Biochemist: The target is an AAA family ATPase from Actinomycetes, possibly just one domain of it.

Target sequence: MAIETGAVVVITGVMASGKSTVAEALCARLPRSAHVRGDVFRRMIASGRVDLPPDADTEAAAQLRLRYRISAMVAEEYARAGFTAVVQDVILGDHLDGYVRSIGRPVYVVVLDPDDDAVAAREAGRG

Starting minibinder: MKVFLVLYDEDNNYLFRVWEEGDTVYLLSNPRDDSEEARRHQELMEFVAEIEFPGAPIKVVSE

The two are predicted to dock like this:
Amino acid sequence: MAIETGAVVVITGVMASGKSTVAEALCARLPRSAHVRGDVFRRMIASGRVDLPPDADTEAAAQLRLRYRISAMVAEEYARAGFTAVVQDVILGDHLDGYVRSIGRPVYVVVLDPDDDAVAAREAGRG
Amino acid sequence: MKVFLVLYDEDNNYLFRVWEEGDTVYLLSNPRDDSEEARRHQELMEFVAEIEFPGAPIKVVSE
């Protein structure tokens, strides 16, 4: 596996798309890896956690953005320490673009079961 | 069918699509250059394809 140490690999996709299987296998193959599960940061909210859909609730949307920000910070710290950080979460659409841009390390993105519109949009954006 | 997308950056995005048809896994490769970075992205996608479709032959195709 030629993925360099100090990089971040984002394994994303819809629920039940196989993200954990891929992330676990990748971590096992890499010499120095950290498995960063985004759901851990949601569960760290002991009181006041909002489990409503983000498009139906302003606080749920804020907590989702918080989860992504914390996940990116943790991934970057492991990458700085010489690990490959393997991030597993549901990060789609504009959130994915923002997530990637917030990381100051080389980033690889794997999207499992993407819809065709998302694939076409990324191709067009490249021009 | 599963489709994998490699990360877009502003200058060097690489798009790969992976799907299964019959007993074969197809990988559509669209690297913008013949760099080590492009080869690393393809290697990652081949690894993910092996995890998702263990033991299936992988056929790399291009646009």

Structural biologist: Every structure here is a prediction, and every verdict on binding is inferred from those predictions, with nothing measured.

Biochemist: What happens when the binder's Phe47 goes to Val and Ile51 to Met?

Structural biologist: That mutant comes out far behind the starting design in the prediction. In the binder's helix, Phe47 lies against target Met1, Ala25, Leu26 and Arg29, and Ile51 against target Thr21, Val22 and Ala25. The mutant cannot be placed reliably, so disrupted hydrophobic packing is only a guess.

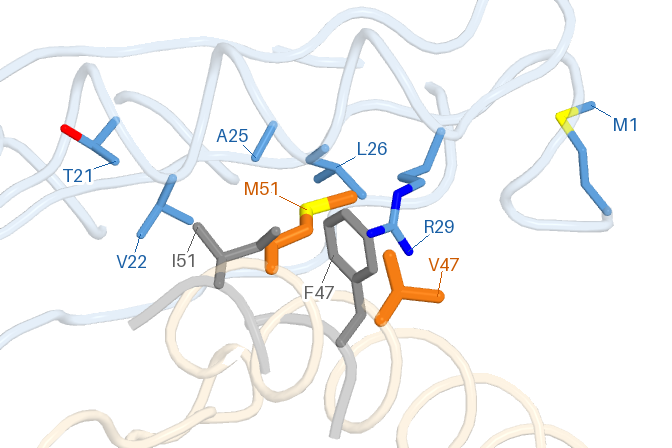
Phe47 to Val and Ile51 to Met near target Ala25 and Leu26, with old side chains gray, new ones orange and target residues blue. These views use one predicted model apiece and draw its polar contacts as dashes; only those that persist from model to model count as bonds in the text.

Biochemist: And Leu44 to Met with Ile51 to Ala?

Structural biologist: It comes out behind, so the starting design remains the incumbent. Met44 keeps target Ile3 and Leu26 but loses leucine's contacts with Tyr108 and Val110. Ala51 hardly reaches the target, and the binder shifts. Thinner packing may be responsible.

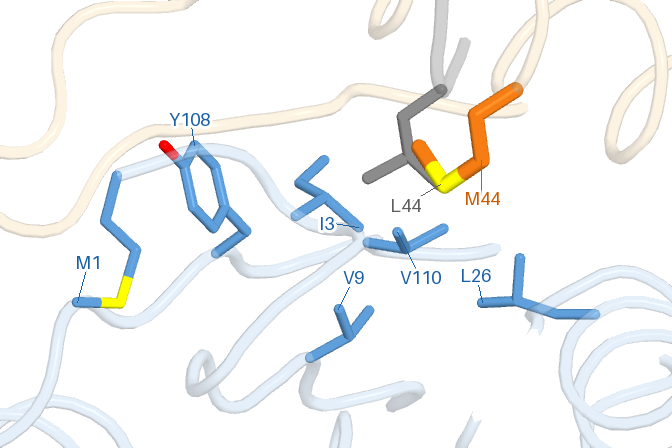
Leu44 to Met, with target Ile3, Leu26, Tyr108 and Val110.

Biochemist: What about Val3 to Ala and Leu15 to Pro?

Structural biologist: The prediction puts it about level, and the incumbent stays. These changes, in the binder's first and second strands, give up contacts with target Pro114 and Glu123 respectively, which suggests both are dispensable.

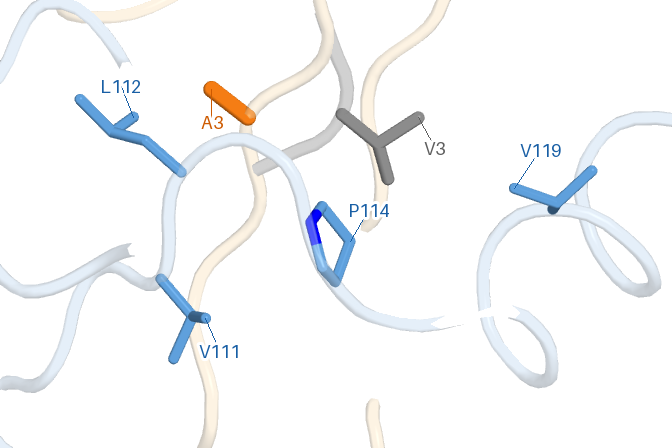
Val3 to Ala, with target Val111, Leu112 and Pro114.

Biochemist: Arg40 to Leu, together with Phe47 to Asp?

Structural biologist: This one falls behind. Leu40, in the helix, forfeits arginine's salt bridge to target Glu4 and hydrogen bond to Tyr108. Asp47 pairs with target Arg29 but leaves Ala25 and Leu26. The new charge pair apparently cannot cover the combined losses.

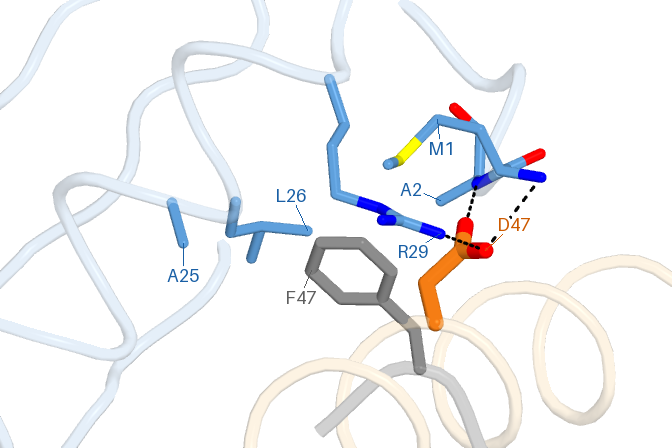
Phe47 to Asp, with target Ala25, Leu26 and Arg29.

Biochemist: How does Leu44 to Arg with Glu52 to Asp fare?

Structural biologist: It lands far behind, with no dependable predicted arrangement. Arginine would bring charge to a hydrophobic patch around target Leu26 and Val110, while aspartate shortens a helix side chain that rests on target Val22. Either could hurt.

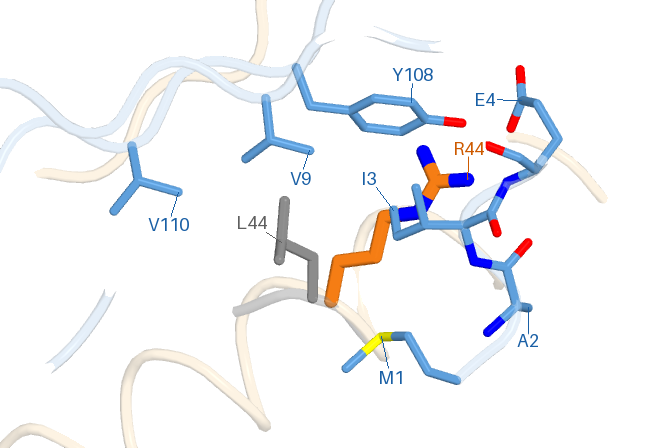
Leu44 to Arg, overlaid on the earlier pose, with target Ile3, Tyr108 and Val110.

Biochemist: And Leu7 to Ala with Leu44 to Pro?

Structural biologist: Far behind in the prediction, and its position on the target is uncertain. Alanine removes most of a first-strand side chain that touches target Tyr108 and Val109. Proline, lacking a backbone amide hydrogen, may also distort the binder's helix.

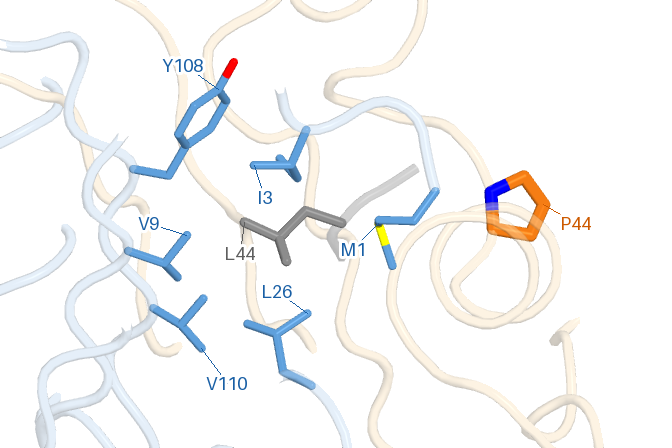
Leu44 to Pro, overlaid on the earlier pose, with target Ile3, Leu26 and Val110.

Biochemist: What of Phe4 to Lys and His41 to Leu?

Structural biologist: It comes out ahead and becomes the incumbent. Phe4 only grazes the target, whereas Lys4 makes a backbone hydrogen bond with target Asp113. Leu41, in the helix, keeps histidine's contact with target Tyr108 using a more hydrophobic side chain. Binder Lys2 and Glu10 also gain hydrogen bonds to the target's backbone. Longer strand pairing plausibly helps, though neither change can be credited alone.

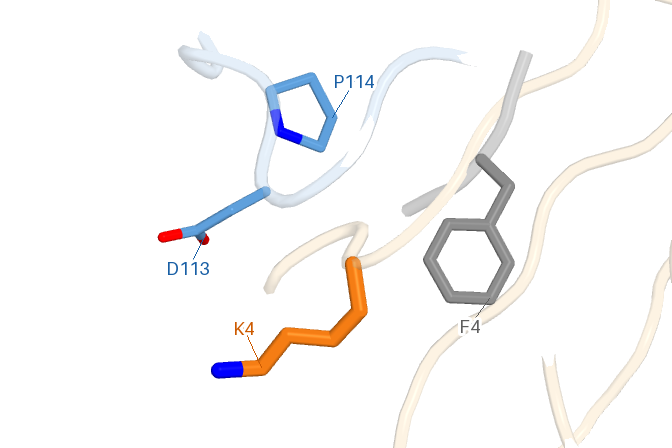
Phe4 to Lys, with the old binder overlaid on the new pose, beside target Asp113 and Pro114.

Biochemist: From there, Tyr8 to Trp and Leu41 to Phe?

Structural biologist: The prediction leaves it far behind. Phe41 still meets target Tyr108, but Trp8 loses tyrosine's backbone bond to target Val109 and its packing on Val111 and Arg122. The binder moves, and its residues 5 and 7 take over the backbone pairing. The larger rings may force the strand out of register.

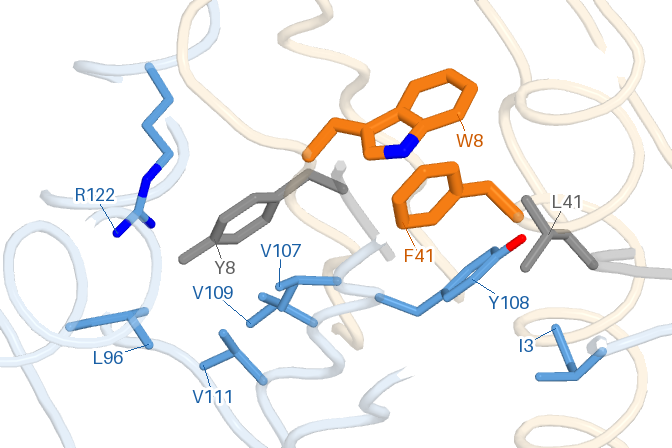
Tyr8 to Trp and Leu41 to Phe, with target Tyr108, Val109 and Val111.

Biochemist: Leu41 to Asn with Phe47 to Val?

Structural biologist: That comes out behind the incumbent. Asn41 offers target Tyr108 a polar neighbour, and Val47 retains only Arg29 from the ring's patch on the target. Reduced hydrophobic coverage seems to outweigh a new salt bridge from binder Glu50 to that arginine.

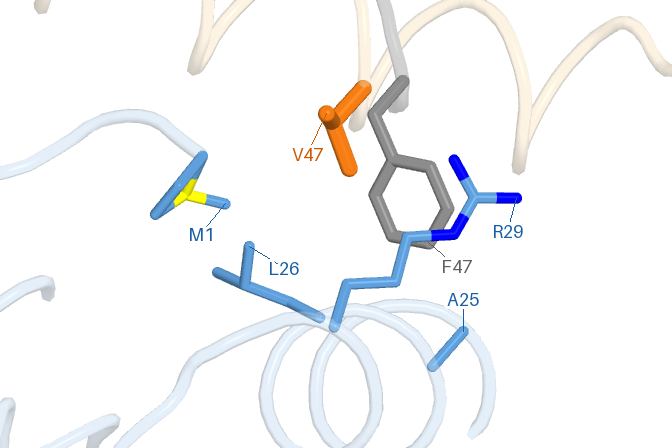
Phe47 to Val, with target Ala25, Leu26 and Arg29.

Biochemist: Suppose Arg40 goes to Leu and Phe47 to Pro?

Structural biologist: Then it drops far behind. Leu40 trades target Ala2 for Met1, while Pro47 loses target Met1, Ala25 and Leu26. Proline probably strains the helix as well as removing the ring.

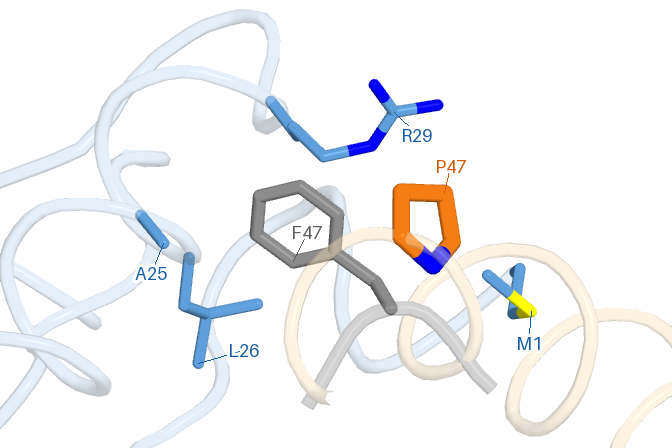
Phe47 to Pro, with target Met1, Ala25, Leu26 and Arg29.

Biochemist: How about Val6 to Thr and Leu41 to Met?

Structural biologist: This mutant comes out far behind. Thr6 keeps the strand's backbone bond to target Val111 but loses valine's packing there, and Met41 stays on target Tyr108. Binder Lys2 lets go of target Pro114 and Asp116. These modest differences don't readily explain so large a drop.

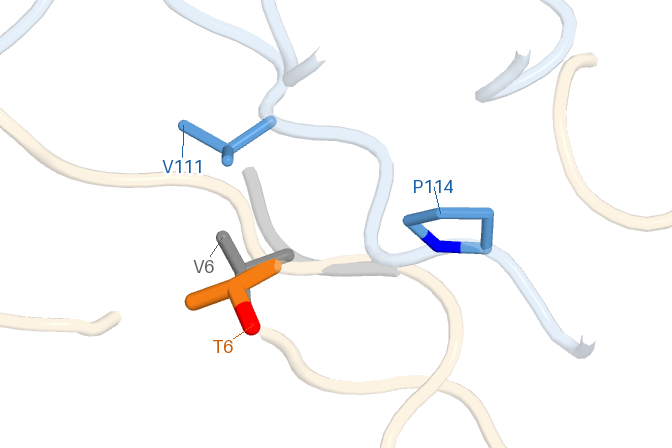
Val6 to Thr, with target Val111 and Pro114.

Biochemist: Val3 to Ile with Leu44 to Ala?

Structural biologist: The prediction is essentially unchanged, so the incumbent holds. Ile3 touches target Pro114 as valine does. Ala44 gives up leucine's packing on target Met1, Ile3 and Leu26, but binder Leu41 picks up target Ile3, perhaps compensating. A small residue at 44 can be tolerated.

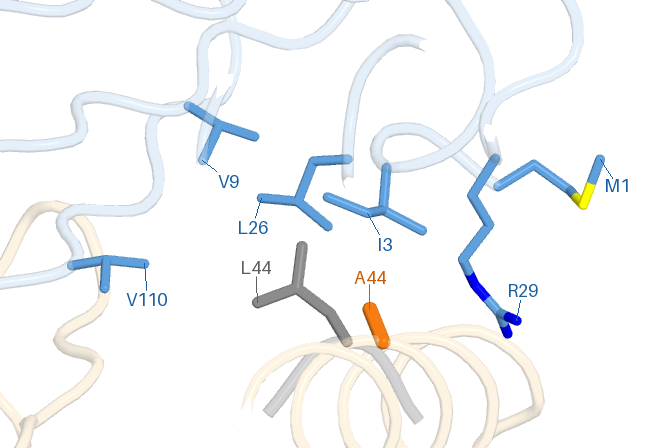
Leu44 to Ala, with target Met1, Ile3 and Leu26.

Biochemist: And Leu5 to Ala with Leu7 to Lys?

Structural biologist: It trails far behind. The leucines pack against target Leu112 and Val110 respectively, while their replacements just brush the surface. Binder Tyr8 also loses its backbone bond to target Val109, suggesting that these hydrophobic side chains help hold the strands together.

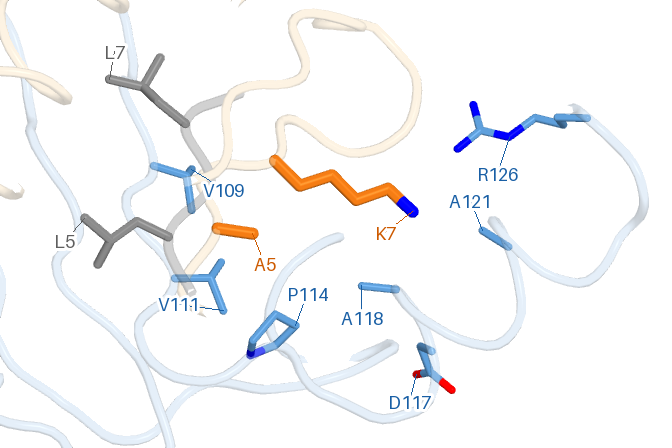
Leu5 to Ala and Leu7 to Lys, with target Val109, Val111 and Pro114.

Biochemist: What do Leu5 to Phe and Glu37 to Gln do?

Structural biologist: They put the mutant behind in the prediction. Phe5 still contacts target Leu112, and Gln37, in the helix, preserves the hydrogen bond to target Tyr108. Binder Met45 loses target Val110, but the contacts offer no clear explanation.

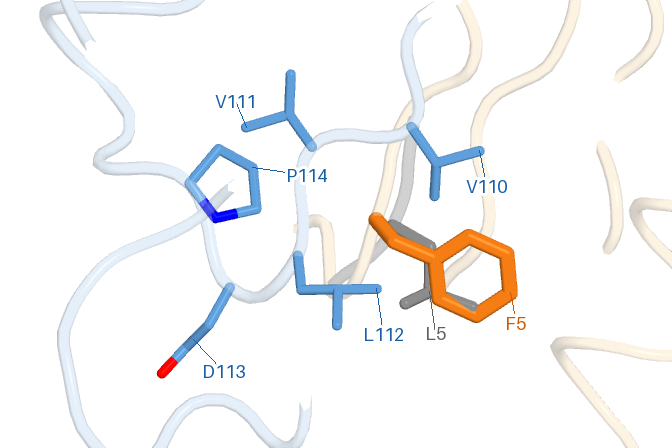
Leu5 to Phe, with target Val110 and Leu112.

Biochemist: Leu7 to His, along with Arg32 to Lys?

Structural biologist: That comes out behind. Loop position 32 has no lasting target contact either way. His7 moves from target Val110 to Tyr108, and binder Tyr8 loses target Val111 and Arg122. I suspect the polar ring suits this hydrophobic spot poorly.

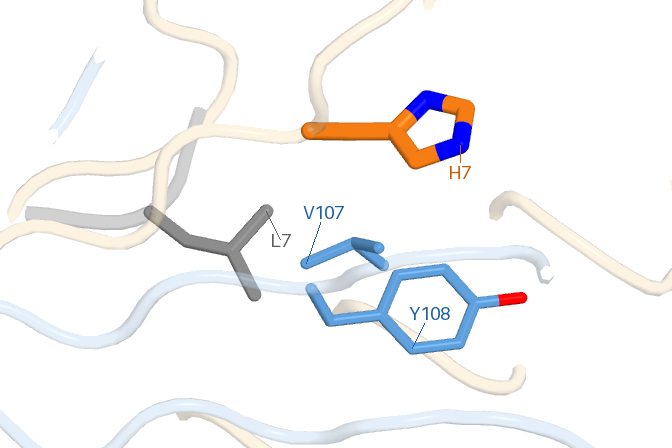
Leu7 to His, with the old binder overlaid on the new pose, beside target Val107 and Tyr108.

Biochemist: What about Tyr8 to Ile and Ile51 to Tyr?

Structural biologist: It draws roughly level and is not carried forward. Ile8 loses packing on target Val111 and Arg122 but keeps the backbone bond to Val109, which may matter more. Tyr51 covers target Thr21, Val22 and Ala25, just as isoleucine does.

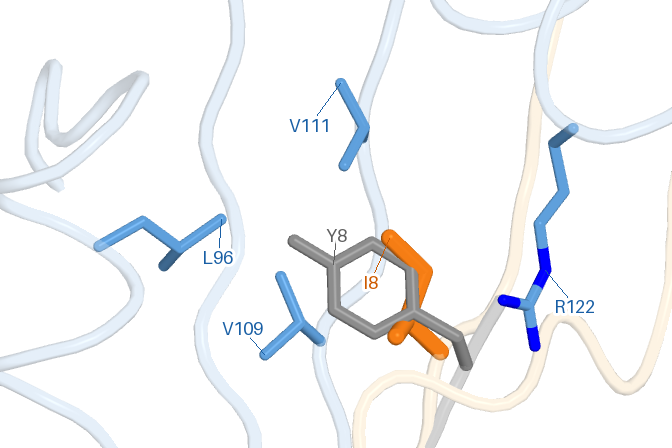
Tyr8 to Ile, with target Val109, Val111 and Arg122.

Biochemist: And Tyr14 to Leu with Ile51 to Val?

Structural biologist: This comes out ahead in the prediction, making it the new incumbent. Both changed residues actually touch less: Leu14, in a loop, nearly leaves target Glu123, and Val51 keeps only target Ala25. However, binder Lys4 gains a salt bridge to target Asp113, and binder Leu5 reaches target Val110. The smaller side chains may let the strand settle better.

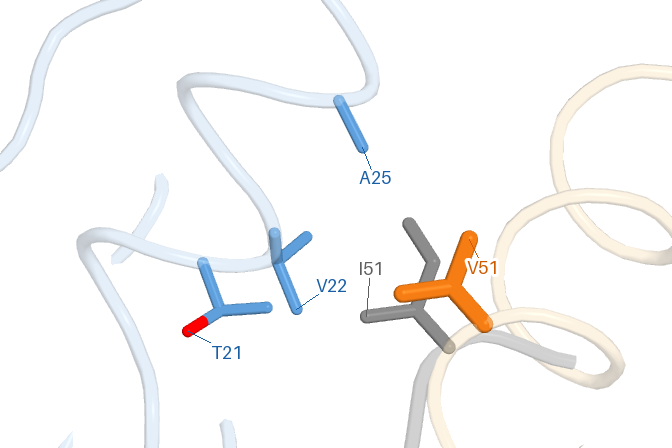
Ile51 to Val, with target Thr21, Val22 and Ala25.

Biochemist: How does Val6 to Thr with Glu10 to Lys compare?

Structural biologist: It comes out ahead and takes over as incumbent. Thr6 again keeps its backbone bond to target Val111 without valine's packing. Lys10, in the loop after the strand, retains the backbone bond to target Val107, adds packing on Val100 and Val107, and hydrogen-bonds to the backbone of Ile103. Lysine's long hydrocarbon stem and terminal amine suit that combination. Binder Lys2 also pairs with target Asp115, though binder Lys4 loses its salt bridge. Lys10 is a plausible source of the gain, but no mutant isolates it.

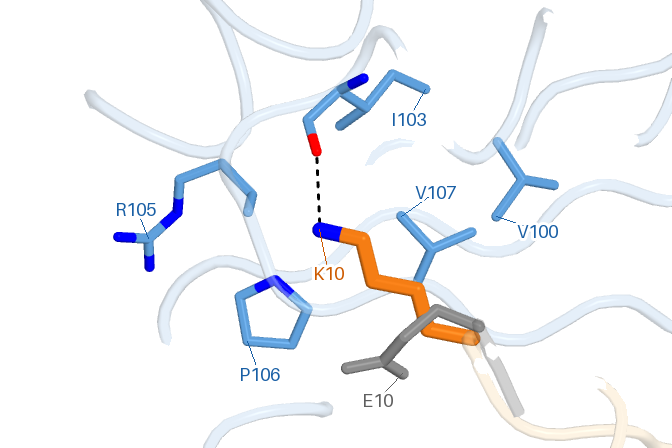
Glu10 to Lys, with target Val100, Ile103 and Val107.

Biochemist: Glu37 to Ile with Leu44 to Tyr?

Structural biologist: The prediction places it far behind. Glu37 hydrogen-bonds to target Tyr108 and the backbone of Ala2 and Ile3. Isoleucine's side chain cannot do that, and merely rests on target Thr84 and Tyr108. Tyr44 keeps target Leu26 and Arg29, loses Leu30 and reaches Val22 and Ala25, while the binder shifts. Lost polar anchoring and added bulk may both contribute.

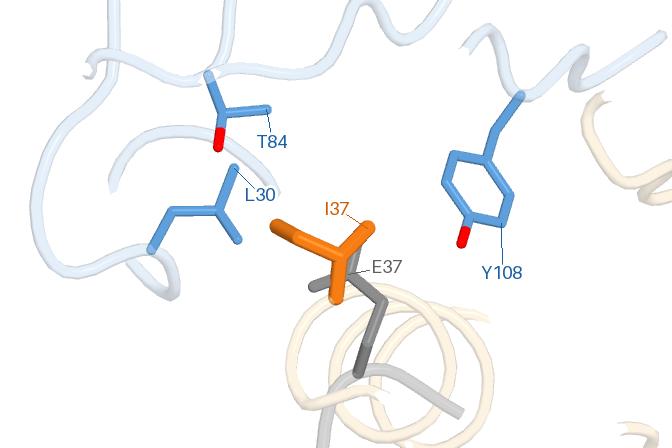
Glu37 to Ile, with the old binder overlaid on the new pose, beside target Thr84 and Tyr108.

Biochemist: Which design is best overall?

Structural biologist: The incumbent carrying Phe4 to Lys, Val6 to Thr, Glu10 to Lys, Tyr14 to Leu, His41 to Leu and Ile51 to Val. It comes out far ahead of the start, with a confidently predicted interface.

Final sequence: MKVKLTLYDKDNNLLFRVWEEGDTVYLLSNPRDDSEEARRLQELMEFVAEVEFPGAPIKVVSE

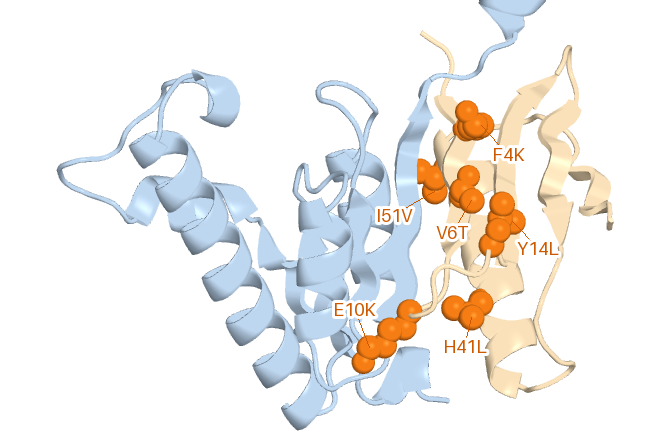
The final complex, with the target pale blue, the binder pale orange and side chains differing from the start as orange spheres.

Biochemist: So what does this target want from a binder?

Structural biologist: The predictions favor a strand and a helix working together. Binder positions 2, 4, 6, 8 and 10 pair through their backbones with the target stretch from Asp115 to Val107. Leucines at 5 and 7 cover target Val110 and its neighbours, and lysine at 10 reaches target Val100 and Ile103.

On the helix, they favor Glu37 for hydrogen bonds to the target's amino terminus and Tyr108, Arg40 opposite target Glu4, and Leu41 against target Tyr108. Hydrophobic Leu44, Phe47, Val48 and Val51 cover the target helix from Val22 to Leu30. Binder positions 3 and 51 look adaptable, and 8 and 44 can tolerate something smaller.

The predictions discourage proline in the helix, small or polar residues at 7, arginine at 44, losing the ring at 47, and added bulk that may displace the strand. Since the changes come in pairs, each of these preferences remains an inference.